The binder covered a stretch of β-strands and neighbouring loops on its target, a methanogenesis regulatory protein FilR1 middle domain-containing protein from Lachnospiraceae. That surface mixed hydrophobic side chains with several lysines, and the starting design, an 83-residue minibinder, lay against it mainly through its second and third helices. All structures and binding effects described here were predicted by computation, not measured in a laboratory.

Target sequence: MISFSIENTKTFMAGLLKSSMFDDFEVRSFLVTTFTTFEIHCDYNSNFFTDVIEEEREKRKICLWKDIKNYAFDIIKGDKLPKSIKIIFCADRETMDSIYTNSSAMFMNVIFEEGKLKIITGFSPKEFTMDKTGEYEWDKYVKEFLHKNKIISTQE

Starting binder: SPMLSDEEIQRRIRAARAKSRAAIGKPGITFEELIRALSDLDDALVALYPRAGPANRRILEALTRAVNAKMYRYKATGGEPLN

Predicted complex (target, then binder):
């Protein structure tokens, strides 16, 4: 696990809400507290699309950020920051296989609490192992991902 | 790393688990603090594994599986209680 402290909250929030930076990440949890608490359950309900023939949509189990980003923007927009943000991103299977094949989940958790914005990494192997190589490869990938997207951070 | 006696391994396992329980028991614990406490326990147990005899290696595997399962559940739910 690595925790990245984000230097500029406003710059990061623009990347989150107004760019494609996170568009292809699965959303495992969404919890935002403003004047009330907003929770989005991101299980993908493919049978909602009764008149659409699309095999890819039928196979999807979890919403991507691009599916809910506009609603998240409406919840968060305004002159006040939320009291808290907890968004649990997970890399998709294709991305995980390109990084480390013995992987069941690769987490990038966006946490805003106590006035501080952090990205917290997590790795879960497919088969149990004492070898932490997959965790280190994911942590390295996240560091490079933040740098490529011009997000200034301090590693803790 | 030099091998440790079964007694010393068991002592260090108890110490690491007690430290983790104390950290997790903090009132108003944050998501980051919770995950860090479990991650520190996992790191401590993994570091003991190559220094342990066969019986304690089986114990360390079981404990590490349980810690990893607990971390996964918290990460997957954003720290929400299960059920």
């Amino acid at each position: 696990m690595i925790s990245f402290s984000i230097e500029n909250t406003k710059t990061f929030m623009a990347g989150l809400l107004k760019s494609s930076m996170f568009d292809d990440f699965e959303v495992r949890s969404f919890l935002v507290t403003t004047f009330t608490t907003f929770e989005i359950h991101c299980d993908y309900n493919s049978n909602f699309f009764t008149d659409v023939i699309e095999e890819e949509r039928e196979k999807r189990k979890i919403c991507l950020w691009k599916d809910i980003k506009n609603y998240a923007f409406d919840i968060i927009k305004g002159d006040k920051l939320p009291k808290s943000i907890k968004i649990i991103f997970c890399a998709d299977r294709e991305t995980m296989d390109s990084i480390y094949t013995n992987s069941s989940a690769m987490f990038m958790n966006v946490i805003f609490e106590e006035g501080k914005l952090k990205i917290i990494t997590g790795f879960s192997p497919k088969e149990f192992t004492m070898d932490k190589t997959g965790e280190y490869e994911w942590d390295k990938y996240v560091k490079e991902f933040l740098h490529k997207n011009k997000i200034i951070s301090t590693q803790e | 790393s030099p091998m440790l006696s079964d007694e010393e391994i068991q002592r260090r396992i108890r110490a690491a688990r007690a430290k983790s329980r104390a950290a997790i028991g903090k009132p108003g614990i944050t998501f980051e603090e919770l995950i860090r406490a479990l991650s520190d326990l996992d790191d401590a147990l993994v570091a003991l594994y190559p220094r342990a005899g066969p019986a304690n290696r089986r114990i360390l595997e079981a404990l590490t599986r349980a810690v990893n399962a607990k971390m996964y559940r918290y990460k997957a739910t954003g720290g929400e209680p299960l059920n």

With Tyr72 to Arg, in the binder's third helix, predicted binding weakened sharply. The tyrosine had rested on the target's Ala105, Phe107 and Ser124, whereas the mutant could not be placed with any confidence. A flexible, charged chain was probably a poor substitute for a ring on this largely nonpolar patch.

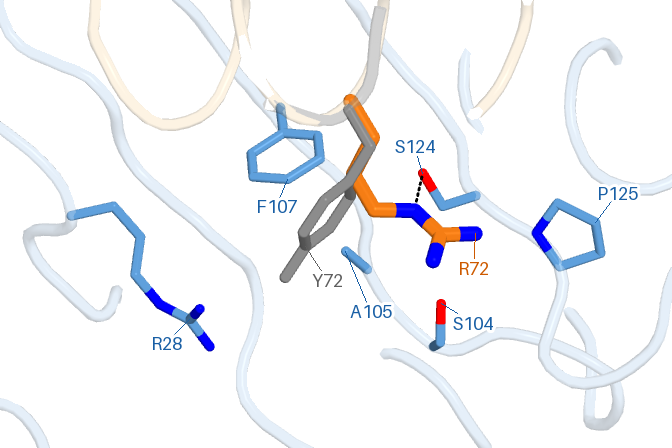
Tyr72 to Arg near the target's Ala105, Phe107 and Ser124, with the old side chain gray, the new one orange and target residues blue. Only one of the repeated predictions is pictured each time, with dashes for its possible hydrogen bonds; the text goes by what most predictions agree on, which may be fewer bonds.

Glu32 to Gln, in the second helix, made for a worse binder in the model. Glutamate had hydrogen-bonded to the target's Ser3 and formed a salt bridge with its Lys118. Glutamine avoided the like charge of the target's Glu156, but gave up the Ser3 bond and held Lys118 by a neutral hydrogen bond, apparently a poor trade.

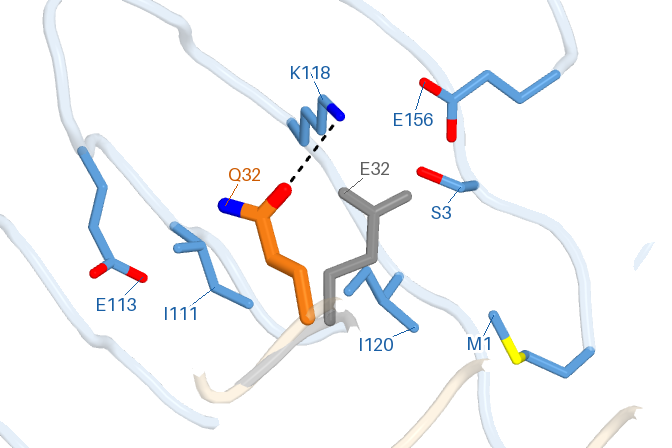
Glu32 to Gln near the target's Ser3, Lys118 and Ile120.

Computed binding with Glu61 to Asp, in the third helix, worsened. Glutamate had leaned on the target's Phe128, while aspartate, one methylene shorter, only grazed that ring and Met130. The loss of reach may have been the cost.

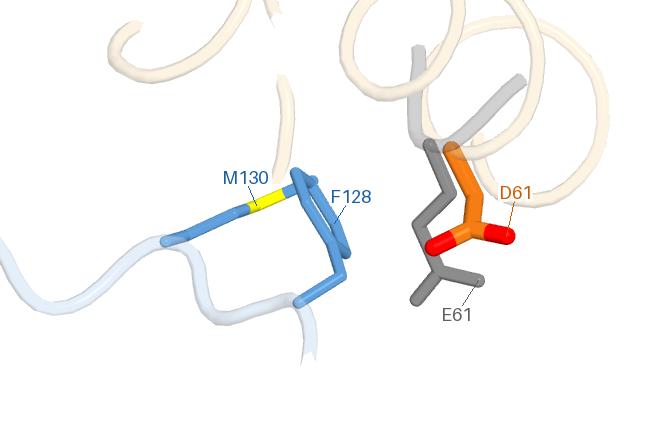
Glu61 to Asp beside the target's Phe128 and Met130.

The Glu32 to Lys mutant, modelled with the target, seemed a far weaker binder. No reliable complex emerged, but the mutation presumably replaced attraction to the target's Lys118 with repulsion.

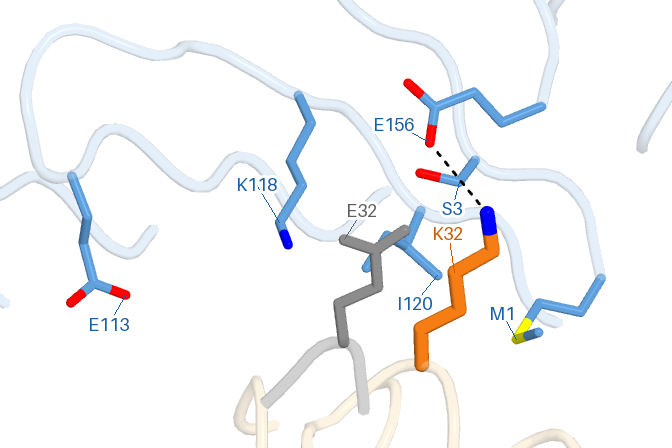
Glu32 to Lys near the target's Ser3, Lys118 and Glu156.

The prediction for Thr30 to Lys, in the loop before the second helix, was essentially unaltered binding. Contact with the target's Glu113 gave way to a salt bridge with its Glu114, and such an ion pair may gain little over being surrounded by water. The starting design remained the running best.

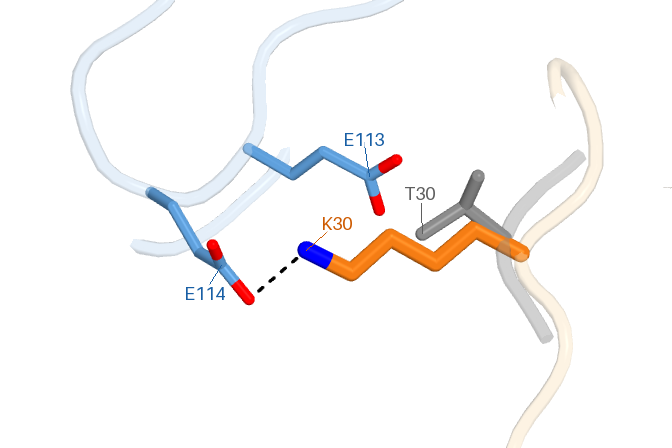
Thr30 to Lys beside the target's Glu113 and Glu114.

With Glu61 to Arg and Arg65 to Tyr together, modelled binding weakened. Both third-helix positions touched the target's Phe128 before and after, so the contacts did not explain the decline, and neither mutation could be blamed alone.

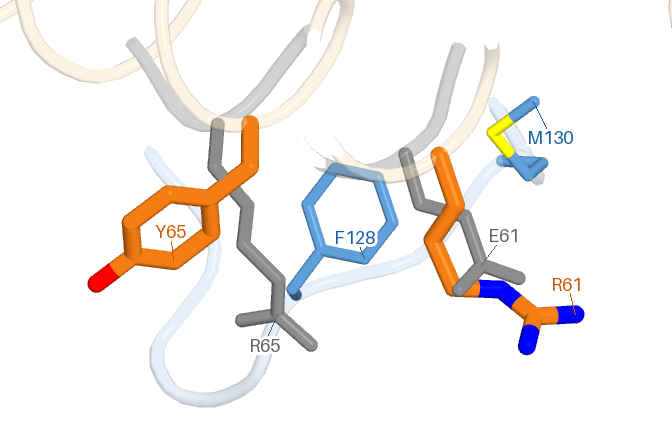
Glu61 to Arg and Arg65 to Tyr by the target's Phe128 and Met130.

Asp42 to Asn with Val46 to Ile, both in the second helix, made for a practically unchanged binder in the prediction. Asparagine lost the salt bridge to the target's Lys132, and isoleucine met the target's Met130 where valine had met Lys132. New contacts from the binder's Tyr49 and Pro50 may have offset the losses. The pair was not kept.

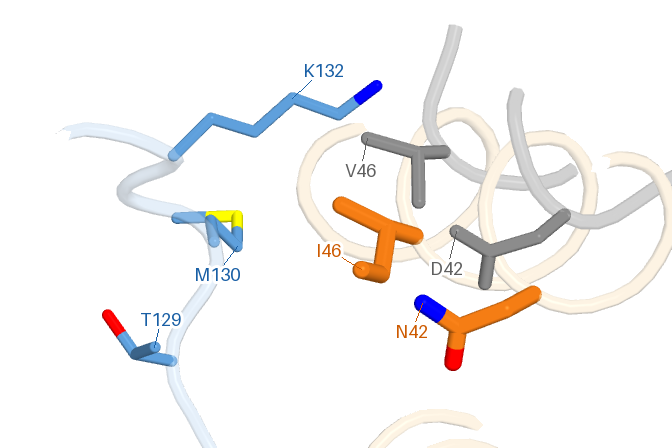
Asp42 to Asn and Val46 to Ile near the target's Met130 and Lys132.

Predicted binding with Glu32 to Leu and Tyr72 to His improved, and this mutant became the running best. Leucine gave up the salt bridge but still lay against the target's Lys118 and Ile120, plausibly suiting their hydrocarbon portions better than glutamine had, with no charge to repel Glu156. Histidine kept a ring on the target's Phe107 and added a hydrogen bond to its Ser124. Neither mutation was tried alone, so the credit could not be divided.

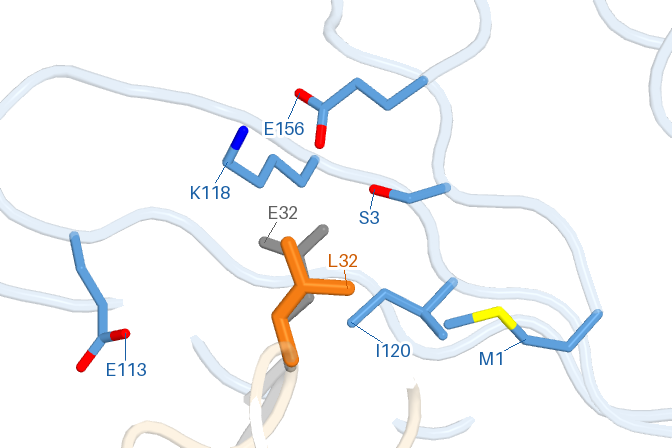
Glu32 to Leu near the target's Lys118, Ile120 and Glu156.

The Gly78 to Asn mutant, modelled in the complex, seemed a stronger binder and took over as the running best. In this loop after the third helix, glycine had only brushed the target's Ile88 and Asn109. Asparagine settled against Ile88, probably filling space that glycine had left empty.

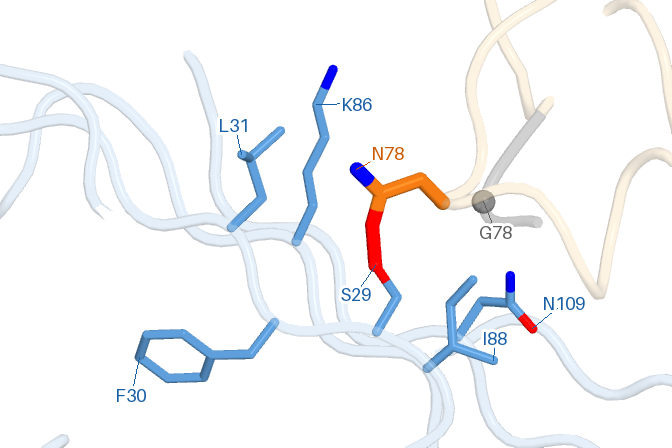
Gly78 to Asn near the target's Lys86, Ile88 and Asn109.

For Arg36 to Ala, in the second helix, the model gave severely impaired binding. Arginine had lain along the target's Met1 and hydrogen-bonded to the backbone of its Glu156, engaging both ends of the target chain. Alanine scarcely reached Met1 and could not make that bond, which likely explained the drop.

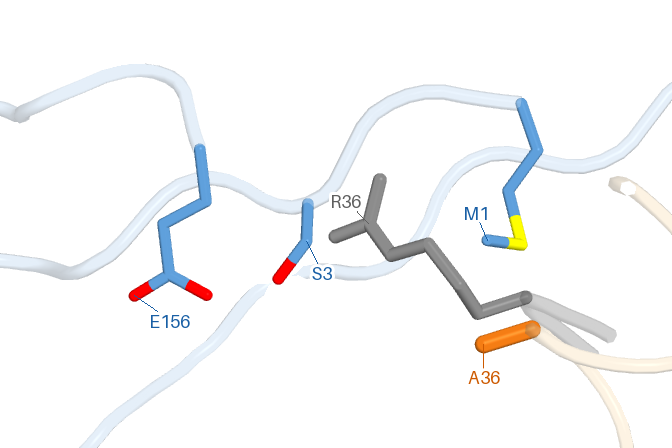
Arg36 to Ala near the target's Met1 and Glu156.

With Asp42 to Glu, computed binding fell steeply. Both acids paired with the target's Lys132 and sat near its Glu135, so their own contacts offered no explanation. Elsewhere, the binder's Phe31 lost the target's Asn109 and its Arg36 lost Met1, suggesting that the longer side chain disturbed the seating of the second helix.

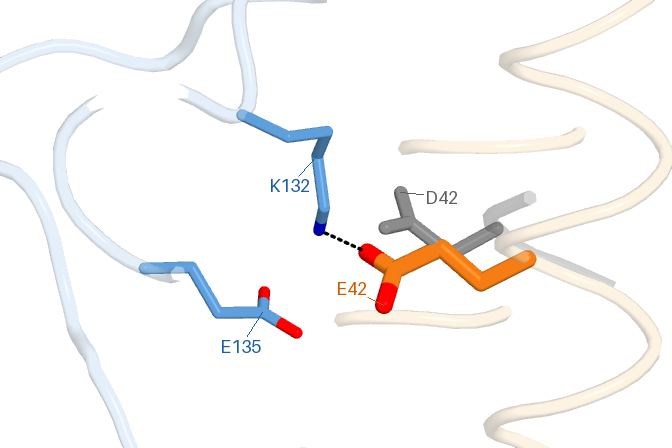
Asp42 to Glu beside the target's Lys132 and Glu135.

Glu61 to Tyr with Asn78 to Lys made for a worse predicted binder. Tyrosine kept glutamate's contacts with the target's Phe128 and Met130, but lysine left the target's Ile88 and hardly reached its Arg28. The binder shifted, and its Phe31 came away from the target's Asn109, Ile111 and Ile120. That lost packing probably mattered, though either mutation could have caused it.

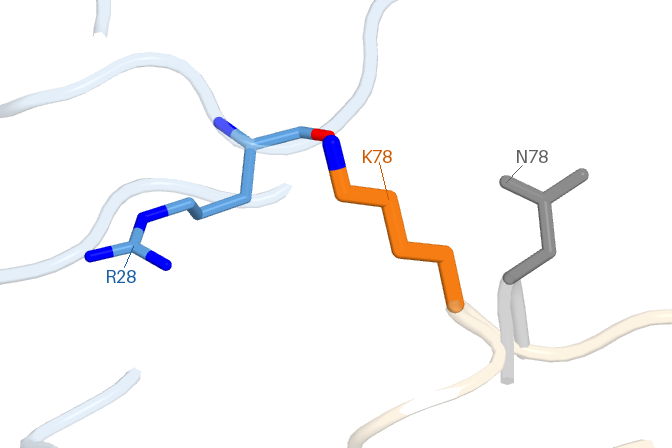
Asn78 to Lys near the target's Arg28, with the old binder laid onto the new pose.

Modelled binding with Arg65 to Phe worsened greatly. Arginine had rested on the target's Phe128, and the mutant gave no dependable pose. Although two phenyl rings can pack well, arginine's flexibility or its cationic attraction to the ring may have been what suited this spot.

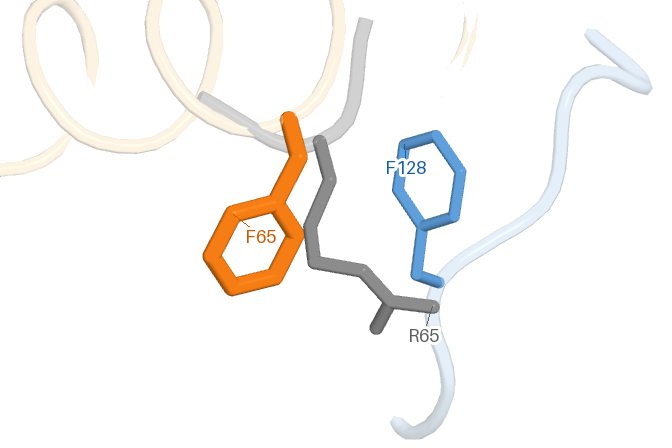
Arg65 to Phe beside the target's Phe128.

The mutant combining Ser39 to Leu with Arg65 to Trp seemed a far weaker binder when modelled. Serine, in the second helix, had touched the target's Met1, and arginine its Phe128, but the new placement was too uncertain to read. An aromatic at position 65 again accompanied a decline, though the leucine could also have contributed.

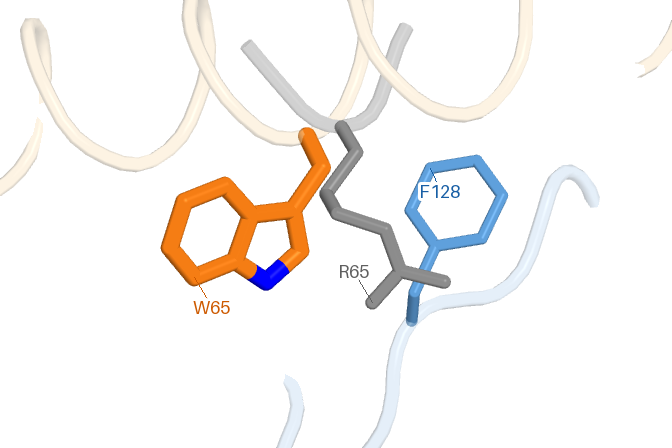
Arg65 to Trp beside the target's Phe128.

The calculation for Glu80 to Arg, in the binder's C-terminal loop, showed about the same binding, and the running best stood. A salt bridge to the target's Lys86 was exchanged for one to its Glu39, so either charge could apparently find a partner.

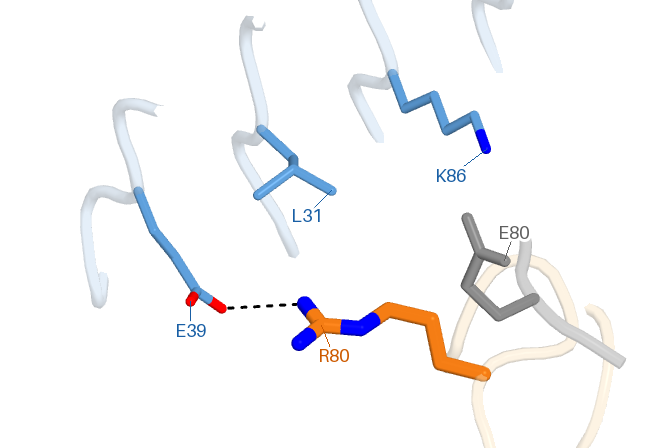
Glu80 to Arg near the target's Glu39 and Lys86.

With Lys75 to Tyr, in the third helix, predicted binding improved, giving a new running best. Tyrosine retained lysine's packing on the target's Phe107 and Gly122, along with hydrogen bonds to its Asn109 and the backbone of its Thr121. It also packed against Thr121, so the broad ring probably covered this strand more fully.

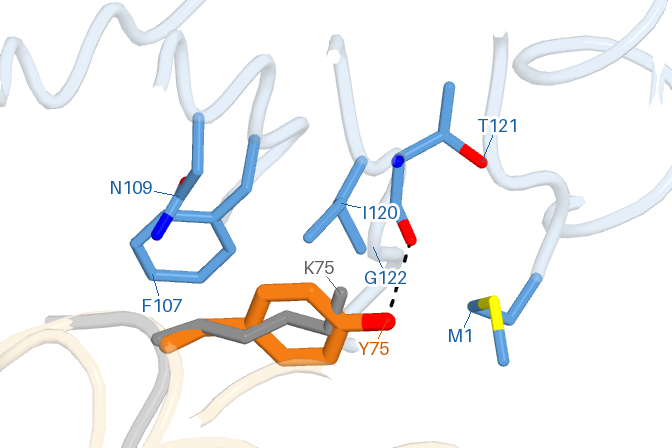
Lys75 to Tyr near the target's Phe107, Asn109, Thr121 and Gly122.

The best design overall carried Glu32 to Leu, Tyr72 to His, Lys75 to Tyr and Gly78 to Asn. It was predicted to bind far better than the start, with a confidently modelled interface.

Final binder: SPMLSDEEIQRRIRAARAKSRAAIGKPGITFLELIRALSDLDDALVALYPRAGPANRRILEALTRAVNAKMHRYYATNGEPLN

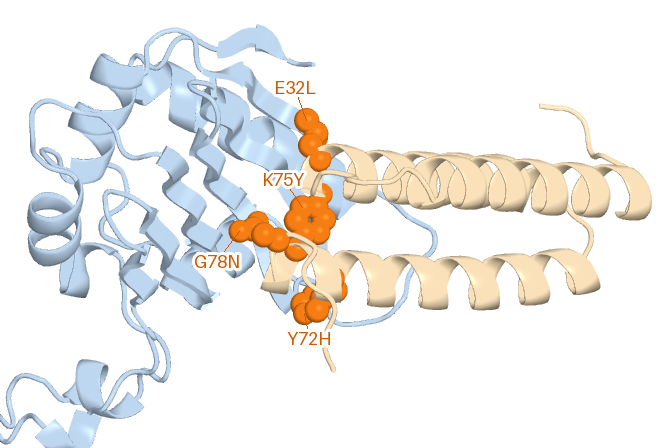
The whole final complex, with the target pale blue, the binder pale orange and the side chains that differ from the start as orange spheres.

Taken together, the predictions favored close packing on the target's strands, supported by hydrogen bonds. In the binder, that meant rings capable of hydrogen bonding at 72 and 75 over the target's Phe107, asparagine at 78 against its Ile88, and Phe31 and Leu32 over its Ile120, with Leu32 and His72 supported only as a pair. They also favored keeping the binder's Arg36 against the target's Met1 and Glu156, its Glu61 and Arg65 on Phe128, and its short Asp42 by Lys132, although asparagine passed there alongside Ile46.

The models disfavored lysine or glutamine at binder position 32, arginine at 72, truncation at 36 or 61, a longer acid at 42 and aromatics at 65. New salt bridges from loop positions 30 and 80 brought no predicted gain.